The starting design is a 94-residue minibinder that rests its second and third helices against a pyridoxamine 5'-phosphate oxidase N-terminal domain-containing protein from Acidimicrobiales.

Target sequence, possibly one domain of the protein: MFVIPIPESHVALVSKPHGCIISTTTPSGLIQSTAMWFLYDDGKIKFSLIGHRKKFRNLEANPACTFFLMNPTNMSNVIEVRGTASIEPDADRAFVTKVRAQYGADGPPSDGPDDHRYIVTIDPARINTIPR

Starting binder: FRGSRNQDPLTPEEQAELRRHMAVIAAKARKAAALGNAELAVFLRLGLVGLRSSTSPDDVSEQFDFLRNNIAPYRDDGDPEIRRIVAELEELLS

This is the structural model for those sequences.
Amino acid sequence: MFVIPIPESHVALVSKPHGCIISTTTPSGLIQSTAMWFLYDDGKIKFSLIGHRKKFRNLEANPACTFFLMNPTNMSNVIEVRGTASIEPDADRAFVTKVRAQYGADGPPSDGPDDHRYIVTIDPARINTIPR
Amino acid sequence: FRGSRNQDPLTPEEQAELRRHMAVIAAKARKAAALGNAELAVFLRLGLVGLRSSTSPDDVSEQFDFLRNNIAPYRDDGDPEIRRIVAELEELLS
């Protein structure tokens, strides 16, 4: 099984706390795109979701997803990662805490007692960049 | 919007309120760009993308969280007009 790494040319881009767009497939087949925080961790694009969020349920039903990131100060510096999501629990909230720290957020997330956090990792199938 | 976990479709009243929120956010994004803060403008516009695709109060809550988290670093920006934009947005999103 090949692991498709983030191209070296774009590691700096994914290492910055920029917001991204994550796109998932809804049950109707329409695509939903929302803005999210992400983390480049262990060579992979990961993000934190609460289990009741629509995006999480979309990924449970259909793991196909796309990560899109444009450098906010250089629109010719872009990466798109198409792949599938793998999901694992973040039971101690260590991952969401790491994501929040990367984005300069102090204090706990606004999670309720019944909110369950998950780590979503994109397993890339194709990566497109600008420039190539 | 205090609808976290509410996954029912937005009511017409909620849709109208969301449109009013989005109009304010869009105006602040234009002002941030005009003041030369392209990063803040982009974060606000990313949040608008998410709000436009929202179909339930839970969706809106998620995108409000994104917006609040991304504007927080600009609370201490050197430009007093940027600090004012952030303060007004924090009140709107509270």

Helix 2 lies along the target's H18, G19, I21 and P72. Helix 3 covers the target strand from A35 to W37 and offers acidic side chains to the target's R53, while a loop near the binder's N-terminus reaches H52 and D115. All structures and outcomes here come from a model: they are plausible predictions that no experiment has checked.

## Round 1: positions 39 and 42

We begin on helix 2 with E to K at position 39 and V to Q at position 42. Both original residues lean on the target's P72.

Computed binding goes up sharply, and this design becomes the running best. K39 only grazes P72, while Q42 keeps that contact and adds a hydrogen bond to the backbone of the target's M70. The bond is a plausible source of the gain, though the two changes are not tested separately.

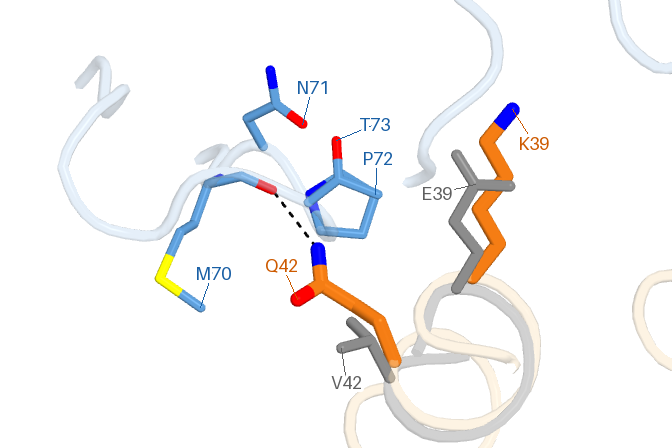
E to K at 39 and V to Q at 42 near target residues M70 to T73, with old side chains gray, new ones orange and the target blue. In every panel, a dashed line is a polar contact in that particular model; the discussion ignores those that don't recur across predictions.

## Round 2: positions 42 and 47

Next come Q to L at position 42 and G to L at position 47. Q42 bonds to the target's M70, and G47 just brushes its A35.

The pair is predicted to impair binding severely, and the model cannot place the binder with confidence. Leucine cannot make glutamine's side-chain hydrogen bond, and it may not fit where glycine sat. Either could be responsible.

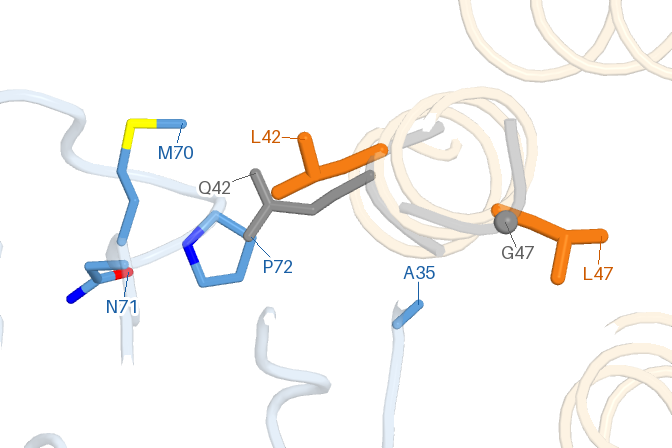
Q to L at 42 and G to L at 47, with the target's A35, M70, N71 and P72.

## Round 3: position 53

The change is S to N at position 53, where the binder's serine hydrogen-bonds to the target's Q32 and the backbone of S33.

By the score, the result is far inferior. Asparagine keeps those bonds, so the contacts do not explain the drop. Perhaps the larger side chain sits awkwardly so close to the target's strand.

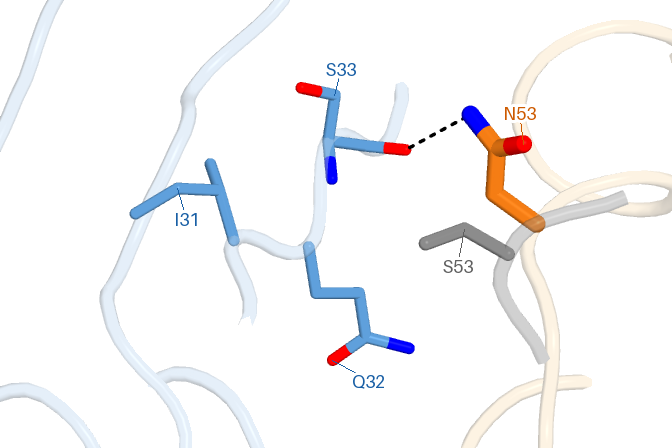
S to N at 53 beside the target's I31, Q32 and S33.

## Round 4: positions 5 and 7

In the N-terminal loop we have R to M at position 5 and Q to M at position 7. R5 lies against the target's H52 and forms a salt bridge with D115, while Q7 bonds to the backbone of H52.

Together they are predicted to destabilize the complex. M5 still touches H52 and M7 settles against the target's R57, but the salt bridge and hydrogen bond are gone. Methionine may suit this polar patch poorly, though we cannot say which position matters.

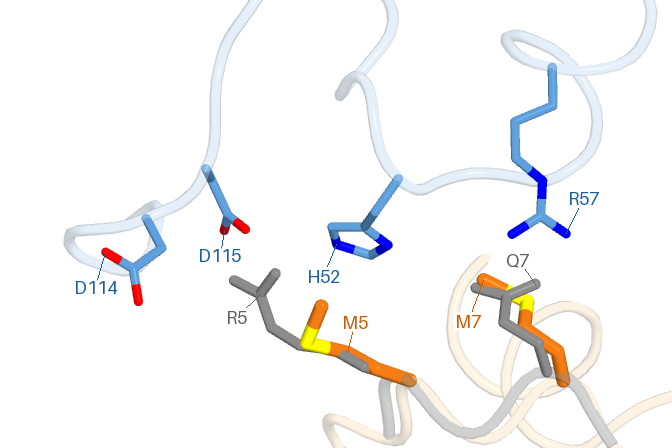
R to M at 5 and Q to M at 7, with the target's H52, R57, D114 and D115.

## Round 5: position 54

Here we try S to A at position 54, a binder loop residue in faint contact with the target's Q32.

Computed binding goes up, and A54 joins the running best. The alanine makes no lasting contact with the target, so the interface offers no clear explanation. It may favor a useful local backbone shape.

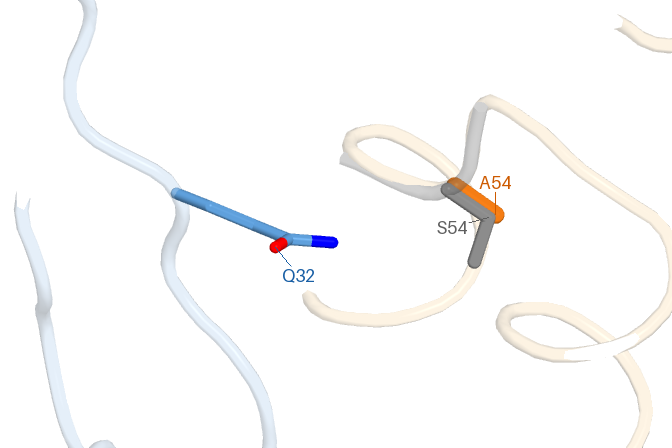
S to A at 54 near the target's Q32.

## Round 6: positions 42 and 58

This round combines Q to Y at position 42 with D to H at position 58. Q42 holds the target's M70 and P72. D58 hydrogen-bonds to its H52 and R53, and forms a salt bridge with the latter.

The design is predicted to be much less stable as a complex. Y42 stays on P72 but bonds to the backbone of the target's H18 instead of M70, and H58 hardly reaches R53. Removing an acid beside that arginine is probably costly, although the tyrosine may share the blame.

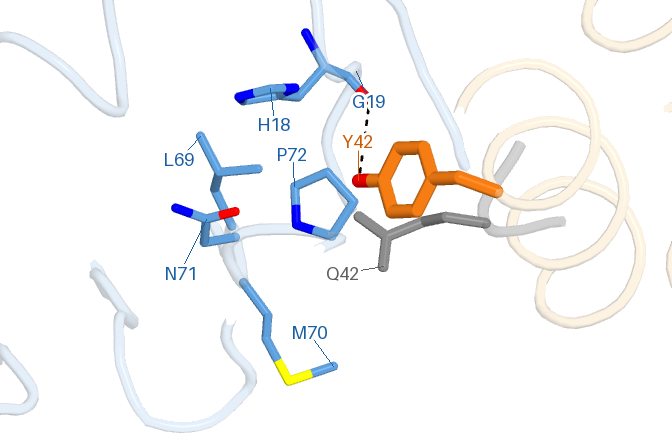
Q to Y at 42, with the target's H18, G19 and L69 to P72.

## Round 7: position 53

S to N at position 53 returns, now with A54 next door. The serine bonds to the backbone of the target's S33.

Computed binding again falls steeply. N53 keeps that bond and adds one to the target's Q32, but the binder's Q42 loses its bond to M70. One reading is that the extra bulk nudges helix 2 out of place.

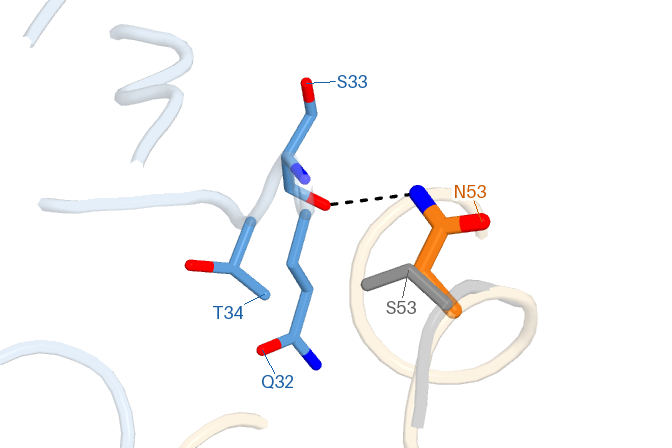
S to N at 53 alongside the target's Q32, S33 and T34.

## Round 8: position 63

On helix 3, the change is Q to N at position 63. The glutamine nestles against the target's T34 and A35 and bonds to the A35 backbone.

This is predicted to impair binding greatly. N63 has no consistent contact with the target. It carries the same amide on a side chain one carbon shorter, which apparently leaves the strand out of reach.

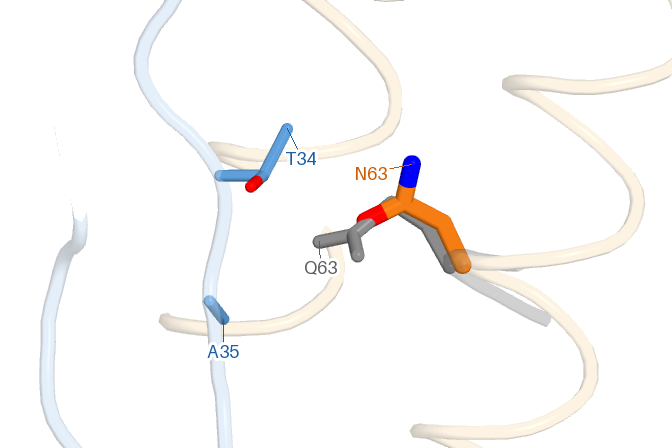
Q to N at 63 facing the target's T34 and A35.

## Round 9: position 47

Now comes G to M at position 47, where glycine skims the target's A35.

The variant is far inferior by the score, and no reliable binding arrangement emerges. Together with round 2, this suggests that there is no room here for a large side chain.

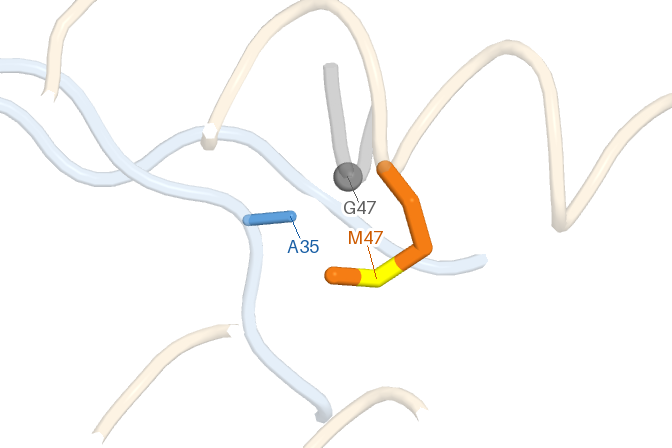
G to M at 47 next to the target's A35.

## Round 10: positions 15 and 70

The changes are Q to K at position 15 and N to S at position 70. Q15, on helix 1, is not part of the interface. N70 rests against the target's W37 and hydrogen-bonds to it.

The pair is predicted to stabilize the complex, and both enter the running best. K15 also stays clear of the target. S70 keeps the bond to W37 with less bulk, and the binder's L46 gains contact with the target's C20. Serine may let the helices seat more closely, but an indirect effect of K15 remains possible.

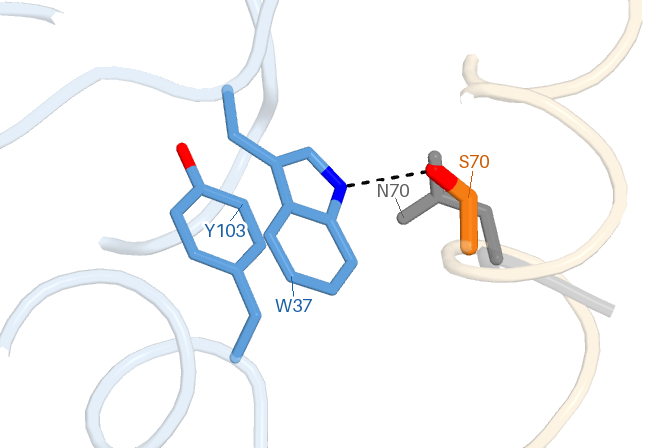
N to S at 70, with the target's W37 and Y103.

## Round 11: position 5

We try R to Y at position 5. The arginine touches the target's H52, bonds to the D114 backbone and pairs with D115.

Computed binding barely moves, so R5 stays. Tyrosine keeps the H52 and D114 contacts and hydrogen-bonds to H52 and D115, which may make up for the salt bridge.

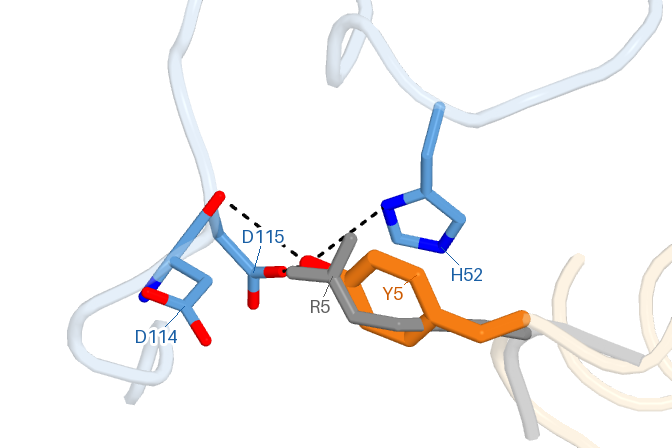
R to Y at 5 among the target's H52, D114 and D115.

## Round 12: positions 38 and 66

This round makes A to L at position 38 and F to L at position 66. A38 touches the target's P72, and F66 spreads across its A35, M36 and W37.

A large loss of binding is predicted. L38 shifts to the target's T73. L66 keeps the same partners, but the binder's L46, D59 and Q63 lose contacts. Leucine may fill the space at 66 less well than a flat ring, though this pair cannot establish that.

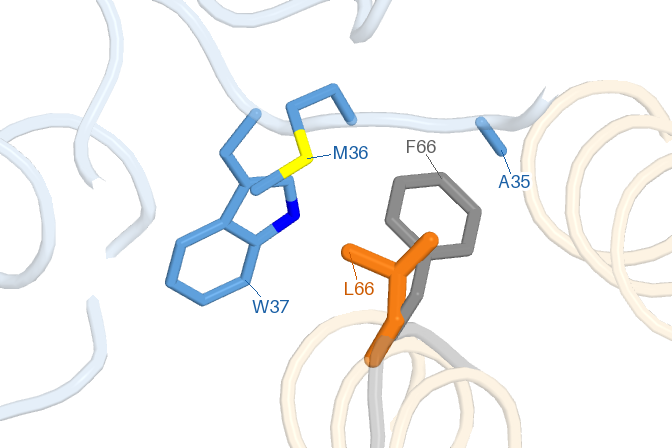
F to L at 66 over the target's A35, M36 and W37.

## Round 13: positions 46 and 66

Next are L to V at position 46 and F to M at position 66. L46 covers the target's G19, C20 and I21, while F66 lies on A35 to W37.

The score rates this design far inferior. V46 trades C20 for A35, and M66 touches the same residues as phenylalanine did. Both changes remain hydrophobic, so size and shape are the likely problem, at one position or both.

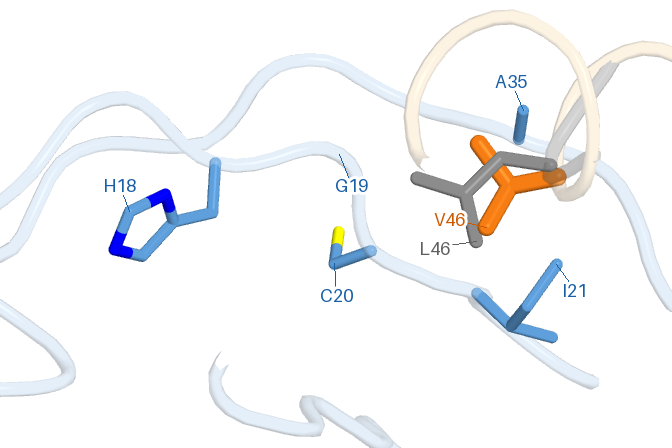
L to V at 46, with the target's H18 to I21 and A35.

## Round 14: positions 5 and 38

Here R to K at position 5 accompanies A to L at position 38. R5 engages the target's H52, D114 and D115, and A38 meets P72.

Predicted binding is essentially unchanged, and neither change is kept. K5 retains H52 and the salt bridge but loses the D114 bond, while L38 again moves to T73. Leucine seems tolerable at 38, which points toward position 66 as the trouble in round 12.

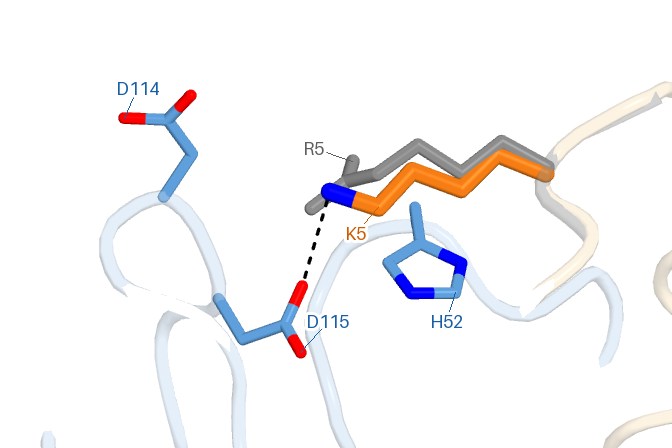
R to K at 5 near the target's H52, D114 and D115.

## Round 15: position 4

The change is S to T at position 4, at the fringe of the target's H52 and R53.

By the score the two designs are about level, and serine stays. Threonine makes the same glancing contacts, so its added methyl group probably has little to do.

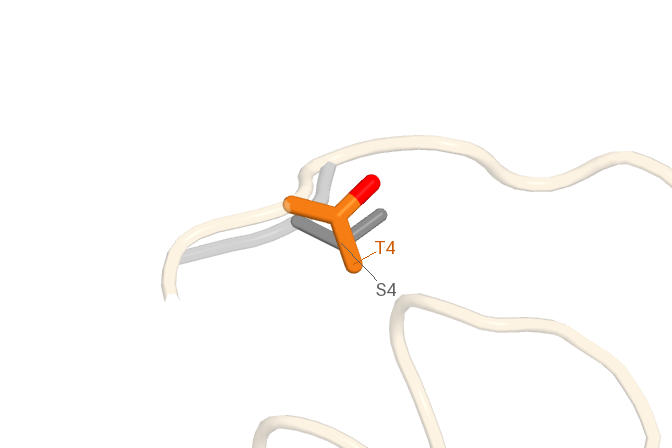
S to T at 4, with no target residue near enough to be drawn.

## Round 16: position 66

F to L at position 66 now appears alone, replacing the ring that lies on the target's A35, M36 and W37.

Computed binding goes down sharply, so this change is enough to account for round 12. Leucine reaches the same residues, yet the binder's L46 loses C20 and Q63 no longer lies snugly on T34 and A35. The ring likely both fills this surface and helps seat its neighbors.

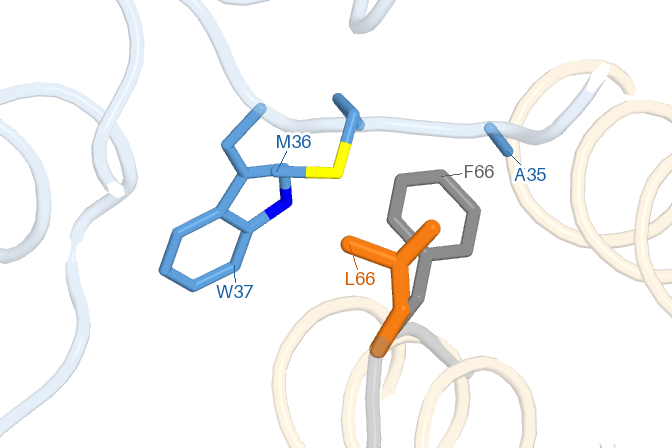
F to L at 66 against the target's A35 to W37.

## Round 17: position 5

We try R to N at position 5, replacing the arginine that contacts the target's H52, D114 and D115.

Computed binding holds roughly steady, and the running best stands. N5 keeps only the H52 contact, while the binder's S4 gains a hydrogen bond to that histidine. The salt bridge to D115 therefore looks dispensable, which makes Q7 the stronger suspect in round 4.

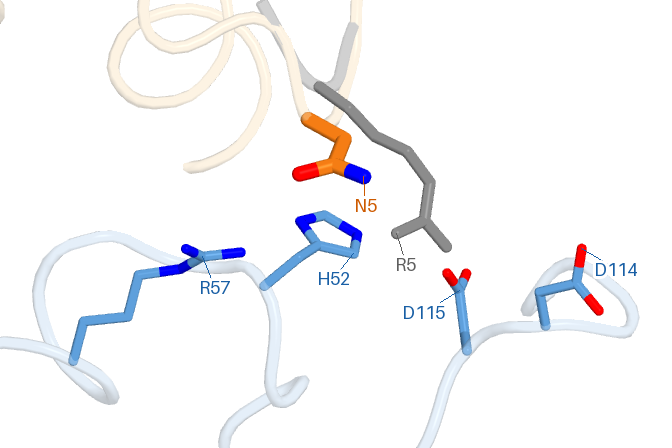
R to N at 5, with the target's H52, R57, D114 and D115.

## What the predictions favor

The best design overall comes from round 10. It carries K15, K39, Q42, A54 and S70, is far superior to the start by the score, and has a confidently modelled interface.

Final binder: FRGSRNQDPLTPEEKAELRRHMAVIAAKARKAAALGNAKLAQFLRLGLVGLRSATSPDDVSEQFDFLRNSIAPYRDDGDPEIRRIVAELEELLS

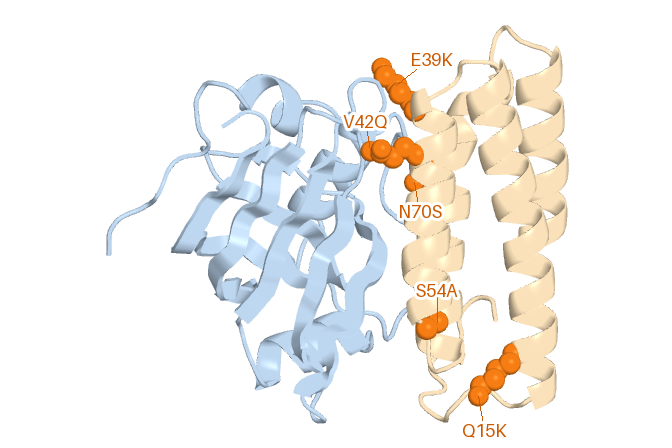
The final complex, with the target pale blue, the binder pale orange and side chains that differ from the start as orange spheres.

The predictions favor a closely fitted hydrophobic center: phenylalanine at binder position 66 over the target's A35 to W37, and probably leucine at 46 over G19 to I21. Around it they favor polar side chains with the reach to bond to the target's backbone, namely Q63 to A35, S53 to S33 and, on less direct evidence, Q42 to M70. Acidic residues at binder positions 58, 59, 62 and 65 complement the target's basic R53 to K55, although only 58 is tested, and only in a pair.

Small residues suit the binder elsewhere, with glycine at 47, alanine at 54 and possibly serine at 70 beside the target's W37. Positions 4, 5 and 38 appear more forgiving. The changes to avoid are added bulk at 47 or 53, a shorter side chain at 63, loss of the ring at 66, and making both 5 and 7 nonpolar.